User: The target is a bacterial CENP-V/GFA domain-containing protein.

Target sequence: MKTIRYKGGCLCGRIRFIAKGEPRFPHTCSCGMCQRHSGGLTLCWVEFDKEAVEWVGEGGLPALYRASAQSSRAFCSTCGSSLGAIDDAPTVGLLLGCFDAKGEQALRPAYHSFVSSRPRWWKIGPLALSERL

Starting minibinder: GEIQEEYDREYAESQLQKLLIEQGMKPDEVGSLDLSYIGKNASPEQKEAVKNSPNYPLFQKHFYFDKNGDLQPKQ

Backbone model:
């Protein structure tokens, strides 16, 4: 039995994670909350079960900001890097930009969310499903 | 406030999108269209899954089923 492991972390390296198993819902999001959290126009996300994510860096767990009623944004308190979101639900959302190996096919976005919240001149890359047509 | 309600609605919509994808809605349809179009294209089985979701109280806060049974955003 193979359990695939995905490693990543923040800009300064104090917050590091190991995410195990099947990534779920790889997607982009251009909603207002994502834009304000990161300062970028679009973020790339992937989800894992909370129990499948181990925080292994010297900085321990990321800092949290309660951005909505059911979800907190995770970030490094030392360097400010956005790492993801930790919901009240049993899932962790991780930002693809934090992964060491970003080119894995299982991490490639399968859909774009909140596309109407982008400026019209902002373009995002093709979906994995589009390439398989 | 108003910003907080925007974020709560964005969270609810993202959770609705994931539920519909798990229930067979094509990812292209979810990501490229607004919520009202997504609601109109959901199958009866997908609409029932919305009503049976543990997140249904969250969905009801931001969405409703209209008289045709289609899912619509609240104002």
């Amino acid at each position: 039995m193979k359990t695939i492991r995905y490693k990543g972390g923040c800009l300064c390296g104090r917050i590091r994670f190991i995410a195990k198993g099947e990534p779920r819902f790889p997607h982009t999001c251009s909603c207002g909350m994502c834009q304000r959290h990161s300062g970028g126009l679009t973020l790339c996300w992937v989800e894992f079960d909370k129990e499948a994510v181990e925080w292994v860096g010297e900085g321990g767990l990321p800092a949290l900001y309660r951005a909505s009623a059911q979800s907190s944004r995770a970030f490094c308190s030392t360097c400010g890097s956005s790492l993801g979101a930790i919901d009240d639900a049993p899932t962790v959302g991780l930002l693809l930009g934090c992964f060491d190996a970003k080119g894995e096919q299982a991490l490639r976005p399968a859909y774009h969310s909140f596309v109407s919240s982008r400026p019209r001149w902002w373009k995002i890359g093709p979906l994995a499903l589009s390439e398989r047509l | 406030g108003e910003i907080q309600e925007e974020y709560d609605r964005e969270y609810a919509e993202s959770q609705l999108q994931k539920l519909l994808i798990e229930q067979g809605m094509k990812p292209d349809e979810v990501g490229s269209l607004d919520l009202s179009y997504i609601g109109k294209n959901a199958s009866p089985e997908q609409k029932e899954a919305v009503k049976n979701s543990p997140n249904y109280p969250l969905f009801q806060k931001h969405f409703y089923f209209d008289k045709n049974g289609d899912l619509q955003p609240k104002q």

Model: All structures and binding effects here are computed predictions, not measurements.

User: What does proline in place of the binder's Ile21 do?

Model: The design ranks about the same, so the starting sequence remains the incumbent. Ile21, in the first helix, rests against target Phe25 and Tyr111, while proline finds no lasting partner. Binder Tyr11 also loses its hydrogen bond to target Asp87. A binder loop may compensate: Gly31 and Leu33 form backbone hydrogen bonds with target His112, and Leu33 meets target Tyr111.

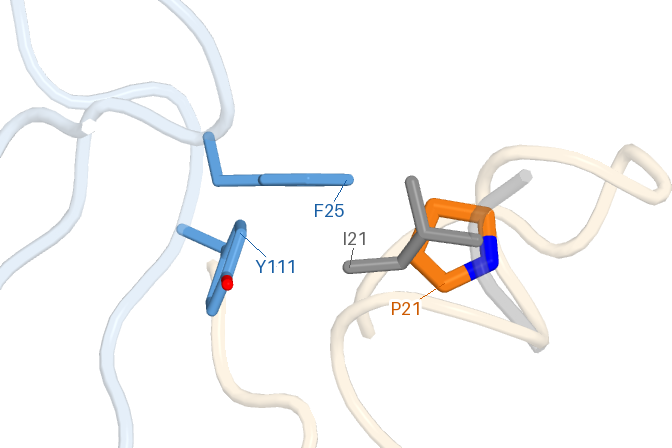
Proline (orange) in place of Ile21 (gray), with target Phe25 and Tyr111 in blue. Dashes in these pictures mark polar contacts in a single prediction; the text follows the consensus of the predictions, so the two can differ.

User: What about lysine in place of Glu6, alanine in place of Asp8 and glutamate in place of Gln17?

Model: Predicted affinity is essentially unchanged, and the incumbent stays. Glutamate keeps glutamine's hydrogen bond to target Ser113, and position 6 still only grazes target Gly32. Hydrogen bonds to target Ala67, Ala69 and Asp87 disappear, perhaps offset by new loop contacts with target Tyr111, His112 and Pro126.

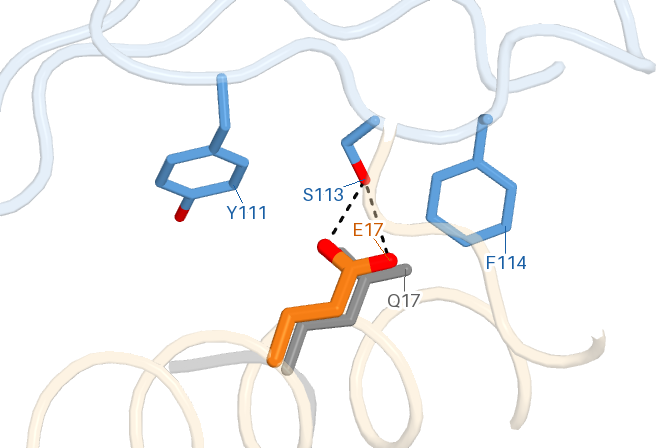
Glutamate in place of Gln17, with target Tyr111, Ser113 and Phe114.

User: And glutamate in place of Asp8, with proline in place of both Tyr11 and Leu58?

Model: This ranks far lower, and no reliable complex emerges. Tyr11 normally lies against target Gln70, Ser71 and Asp87, with Leu58 in the fourth helix also touching Gln70. Prolines remove those side chains and may disrupt both helices, though no edit is isolated.

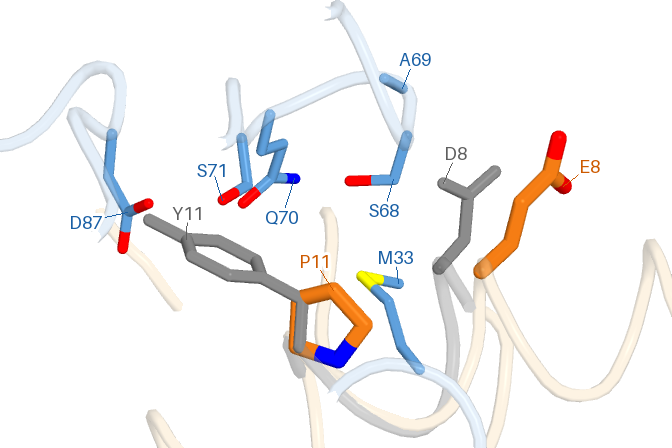
Proline in place of Tyr11 and glutamate in place of Asp8, with target Ala69, Gln70 and Asp87.

User: How does phenylalanine in place of Gln17 fare?

Model: It is expected to enhance affinity and becomes the incumbent. A hydrogen bond to target Ser113 gives way to packing against Ser113 and Phe114, suggesting that this patch suits an aromatic ring. The binder's Gly31 and Leu33 also pair with the backbone of target His112, and Leu33 reaches target Tyr111.

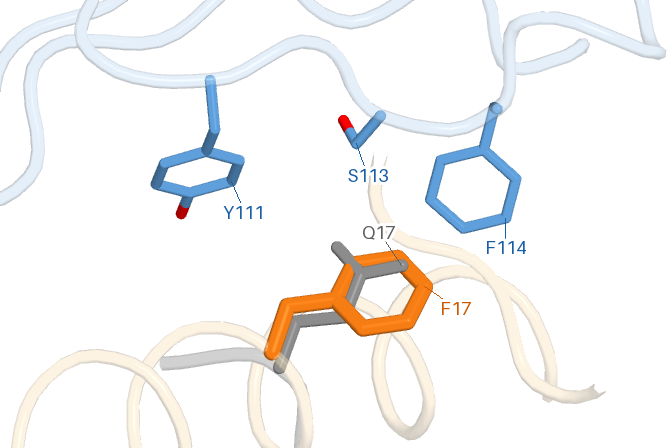
Phenylalanine in place of Gln17, with target Tyr111, Ser113 and Phe114.

User: What about tyrosine in place of Phe17, methionine in place of Ile21 and lysine in place of Glu22?

Model: The design ranks higher, and all three carry forward. Tyrosine keeps the ring's contacts and extends to target Tyr111. Methionine holds on to Tyr111 but leaves target Phe25, which position 22 still touches. Broader aromatic packing may help, but the gain belongs to the set.

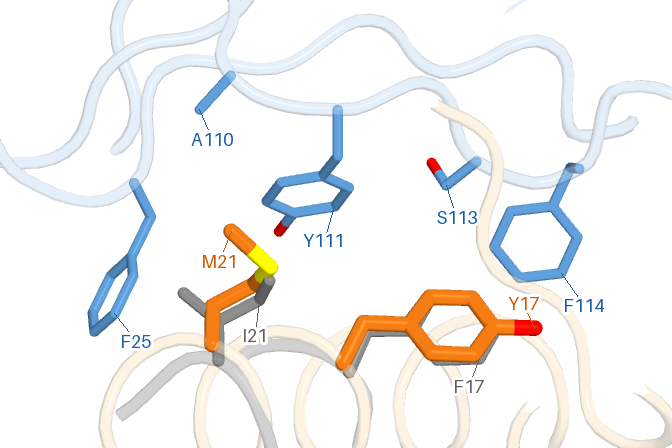
Tyrosine in place of Phe17 and methionine in place of Ile21, with target Phe25, Tyr111 and Phe114.

User: And tryptophan in place of Tyr7, phenylalanine in place of Lys18 and arginine in place of Val30?

Model: Together they are expected to reduce affinity and are dropped. Tryptophan adds contact with target Gly32 and Arg36, but phenylalanine cannot keep lysine's salt bridge to target Glu47. Position 30 loses its backbone bond to target Leu127, and binder Tyr17 leaves target Tyr111. These losses may outweigh the extra packing.

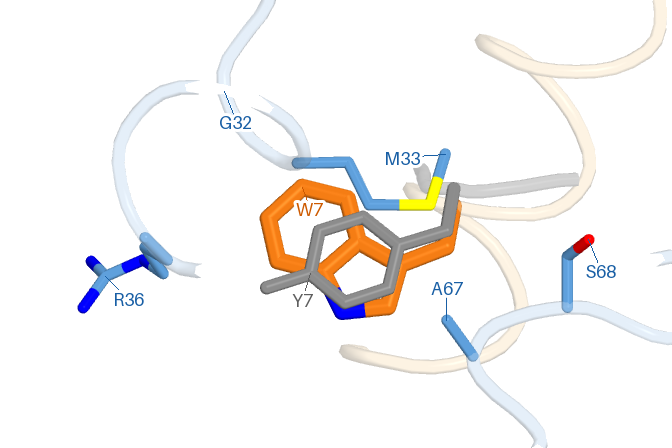
Tryptophan in place of Tyr7, with target Gly32, Met33, Arg36 and Ala67.

User: What happens with valine in place of both Lys18 and Met21, and leucine in place of Gly31?

Model: The design ranks far lower, with no dependable structure to explain why. Valine cannot form the salt bridge to target Glu47 and is less suited to helices, while leucine might crowd the loop beside target His112.

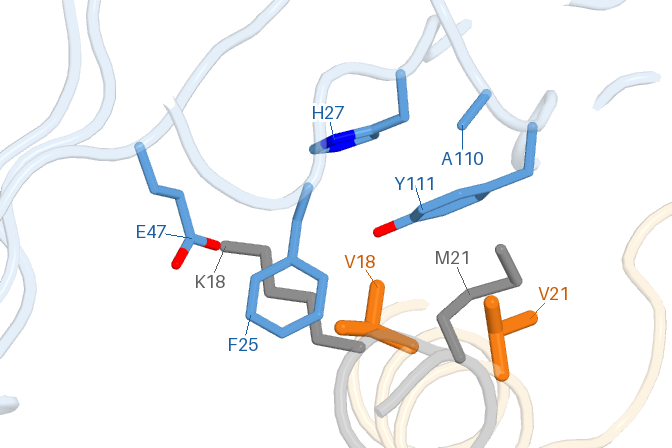
Valine in place of Lys18 and Met21, with target Phe25, Glu47 and Tyr111.

User: How about phenylalanine in place of both Gln4 and Tyr11, and glutamate in place of Lys18?

Model: This round ranks lower. Position 11 keeps its ring packing but lacks the hydroxyl that bonds to target Asp87, and position 4 loses its bond to target Ala67. Glutamate puts a negative charge beside target Glu47, probably turning attraction into repulsion.

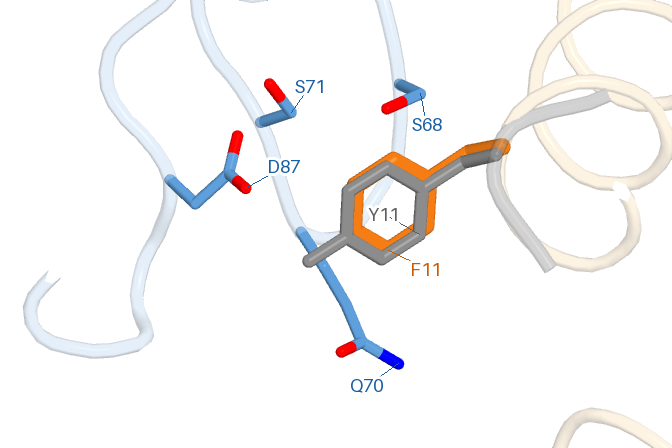
Phenylalanine in place of Tyr11, with target Gln70, Ser71 and Asp87.

User: What does isoleucine in place of Met21 do?

Model: The ranking holds about level, so methionine stays. Isoleucine touches target Phe25 as well as Tyr111, while binder Tyr17 slips off Tyr111. Either hydrophobic side chain seems adequate here.

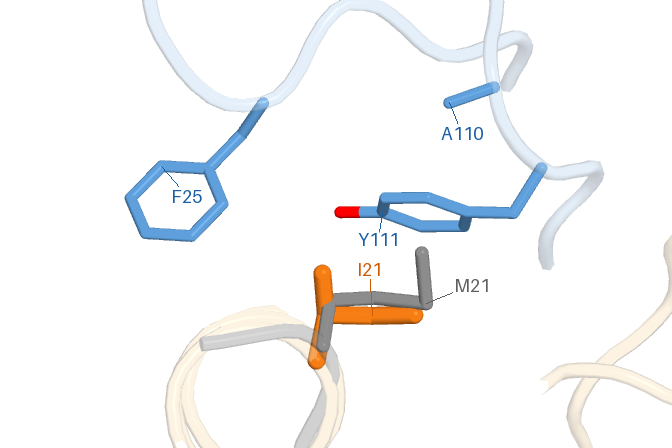
Isoleucine in place of Met21, with target Phe25 and Tyr111.

User: And phenylalanine in place of Gln4?

Model: Little change in affinity is expected, and glutamine stays. The ring lies against target Ala67 instead of hydrogen bonding to its backbone, apparently an even trade. This suggests that the earlier decline involving this edit owes more to position 11 or 18.

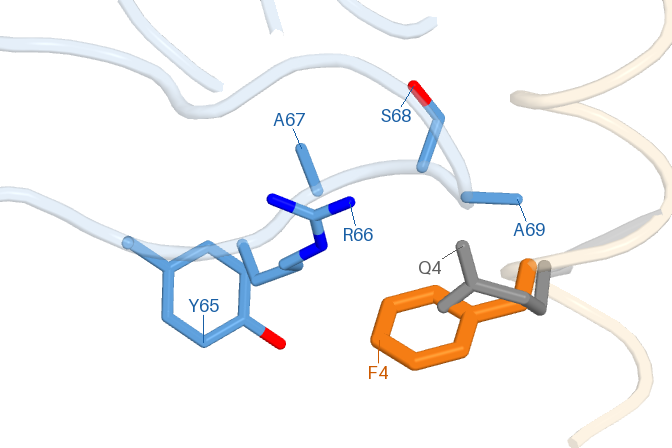
Phenylalanine in place of Gln4, with target Ala67, Ser68 and Ala69.

User: What about tyrosine in place of Glu6, tryptophan in place of Glu10 and leucine in place of Lys18?

Model: They are expected to reduce affinity sharply, and the binder's placement becomes uncertain. In the incumbent, Glu10 fits against target Cys31 and Phe114 and hydrogen bonds to the backbone of target Gly32 and Met33. Bulky tryptophan is unlikely to reproduce that arrangement, and leucine removes the charge facing target Glu47.

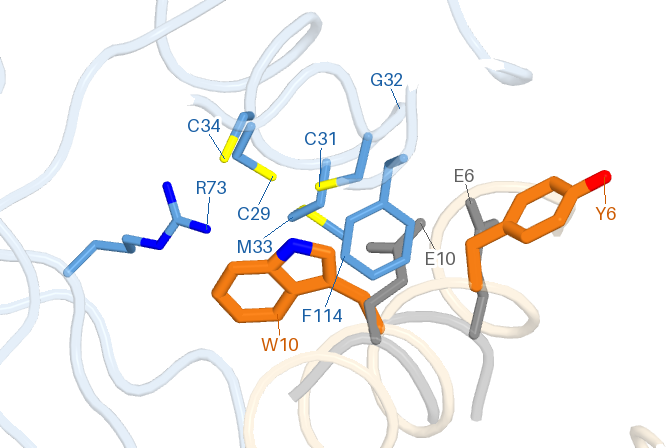
Tryptophan in place of Glu10 and tyrosine in place of Glu6, with target Cys31, Gly32, Met33 and Phe114.

User: How do lysine in place of Gln4, isoleucine in place of Gly31 and valine in place of Ser32 fare?

Model: The result ranks far lower, without a trustworthy bound structure. Gly31 normally pairs with target His112, and Ser32 touches target Val115. Both rounds that enlarge Gly31 fare badly, so the loop may need glycine's small size or flexibility, though each includes other edits.

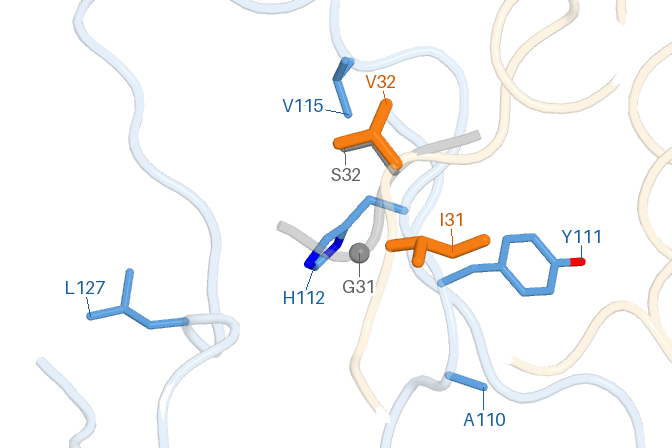
Isoleucine in place of Gly31 and valine in place of Ser32, with target His112 and Val115.

User: And asparagine in place of Asp8?

Model: It ranks about level and is not kept. The similarly shaped amide preserves the hydrogen bond to the backbone of target Ala69, so the charge appears dispensable.

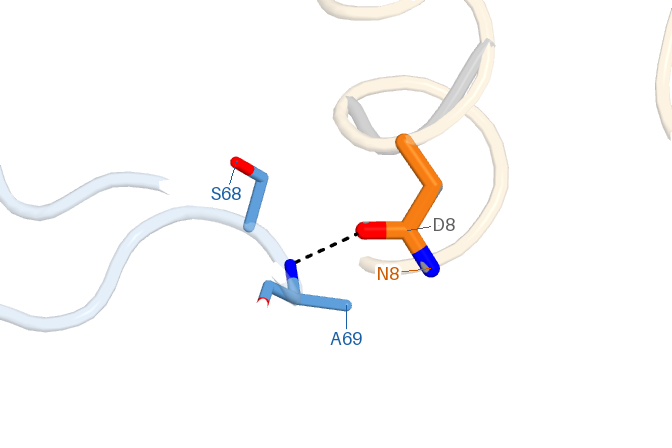
Asparagine in place of Asp8, with target Ser68 and Ala69.

User: What about glutamine in place of Pro27, phenylalanine in place of Leu33 and alanine in place of Leu58?

Model: This set is expected to reduce affinity. Both loop positions still touch target Tyr111, and glutamine adds a bond to the backbone of target Ala110. However, alanine hardly reaches target Gln70, and binder Tyr17 loses Tyr111. Thinner packing or a floppier loop could be responsible.

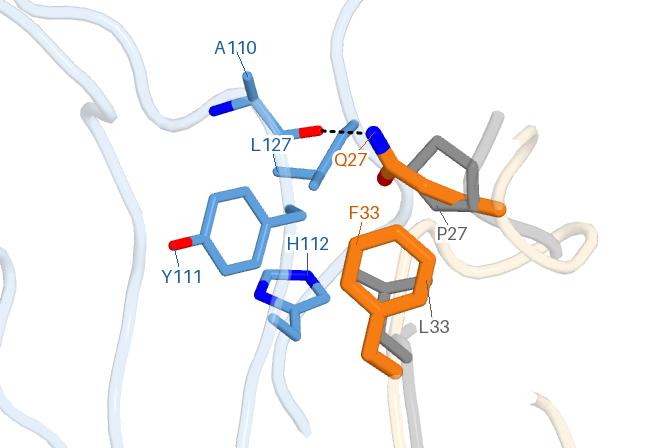
Phenylalanine in place of Leu33 and glutamine in place of Pro27, with target Ala110, Tyr111 and His112.

User: And lysine in place of Gln4, arginine in place of Lys22 and alanine in place of Leu33?

Model: The design ranks lower. Arginine still meets target Phe25, and alanine keeps the backbone bond to target His112. Yet target Tyr111 loses contact with binder positions 17 and 33, and position 4 loses its bond to target Ala67. Uncovering that tyrosine ring plausibly contributes.

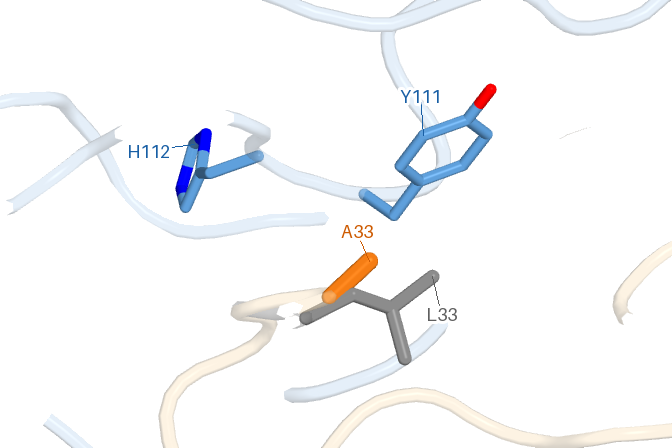
Alanine in place of Leu33, with target Tyr111 and His112.

User: How about leucine in place of Ile3, alanine in place of Val30 and isoleucine in place of Ser32?

Model: These are expected to enhance affinity, giving a new incumbent. Isoleucine offers target Val115 a larger hydrophobic partner than serine. Leucine brushes target Arg36, which now forms a salt bridge with binder Glu6. Those changes may outweigh position 30's lost backbone bond to target Leu127, though no single edit can be credited.

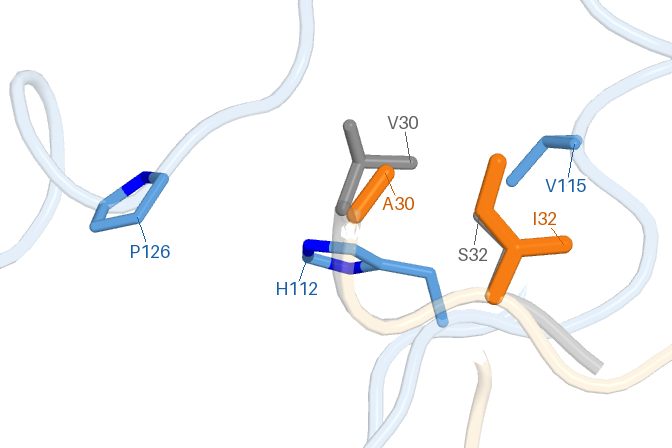
Alanine in place of Val30 and isoleucine in place of Ser32, with target His112, Val115 and Pro126.

User: What does valine in place of Lys18 do alone?

Model: It ranks lower, so lysine stays. Valine still touches target Phe25, but the salt bridge to target Glu47 vanishes and binder Tyr17 leaves target Tyr111. A useful positive charge here would fit every round that replaces this lysine.

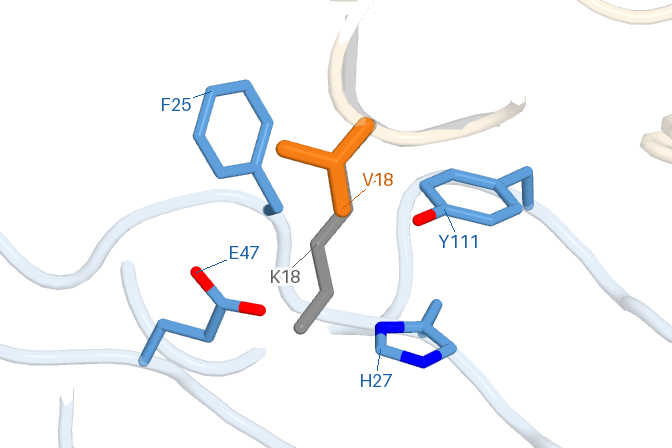
Valine in place of Lys18, with target Phe25, Glu47 and Tyr111.

User: And aspartate in place of Glu6, arginine in place of Glu13 and lysine in place of Leu33?

Model: This combination ranks far lower. The shorter aspartate loses target Arg36, while arginine keeps position 13's contact with target Phe114. Lysine leaves target Tyr111 for Val115 and Ser116, and the loop shifts so that binder Ile32 takes over the pairing with target His112. Leucine may help hold the loop in register.

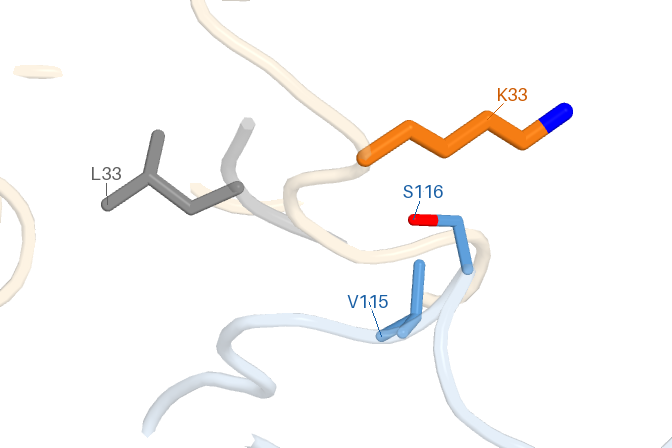
Lysine in place of Leu33, with target Val115 and Ser116 and the old binder overlaid on the new pose.

User: What about aspartate in place of Glu6, methionine in place of Glu10 and lysine in place of Tyr11?

Model: They are expected to reduce affinity greatly. Aspartate again loses target Arg36. Methionine occupies glutamate's spot without its hydrogen bonds to target Gly32 and Met33. Lysine forms a salt bridge with target Asp87, which apparently cannot make up for those losses and the missing ring.

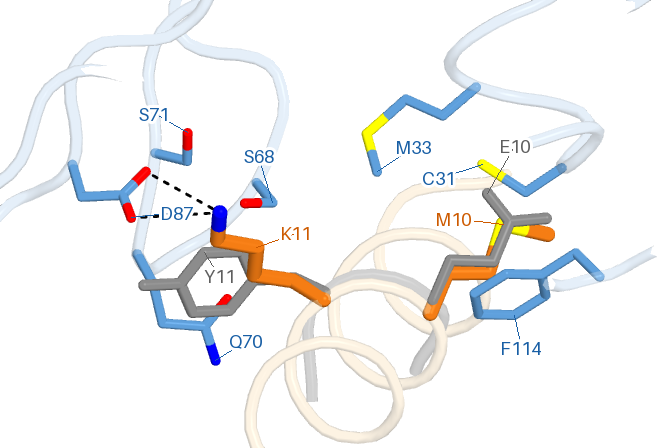
Methionine in place of Glu10 and lysine in place of Tyr11, with target Cys31, Met33, Gln70 and Asp87.

User: Which design is best overall, and what does this target want?

Model: The last incumbent ranks far higher than the start, carrying Leu3, Tyr17, Met21, Lys22, Ala30 and Ile32.

Final sequence: GELQEEYDREYAESQLYKLLMKQGMKPDEAGILDLSYIGKNASPEQKEAVKNSPNYPLFQKHFYFDKNGDLQPKQ

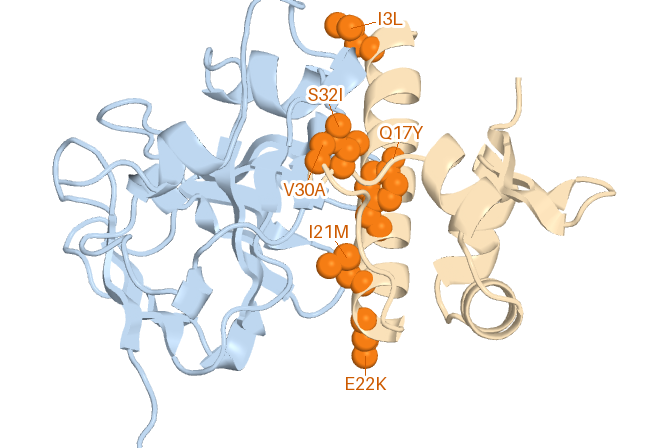
The final complex, with the target pale blue, the binder pale orange and changed side chains as orange spheres.

The predictions favor a first helix that combines aromatic packing with matched polar groups. Single edits give the clearest support to an aromatic ring at position 17, against target Ser113 and Phe114, and lysine at 18, beside target Glu47. Grouped edits suggest keeping Glu6 for target Arg36, Glu10 for the backbone of target Gly32 and Met33, and Tyr11 for target Asp87. Positions 4 and 8 tolerate some change, and 21 accepts methionine or isoleucine.

In the loop, the predictions favor Gly31 beside target His112, with hydrophobic Ile32 and Leu33 against target Val115 and Tyr111, although this evidence also comes from grouped edits. They disfavor removing the positive charge at 18, along with combinations that enlarge Gly31, shrink or charge Leu33, make position 10 hydrophobic, or put prolines at 11 and 58.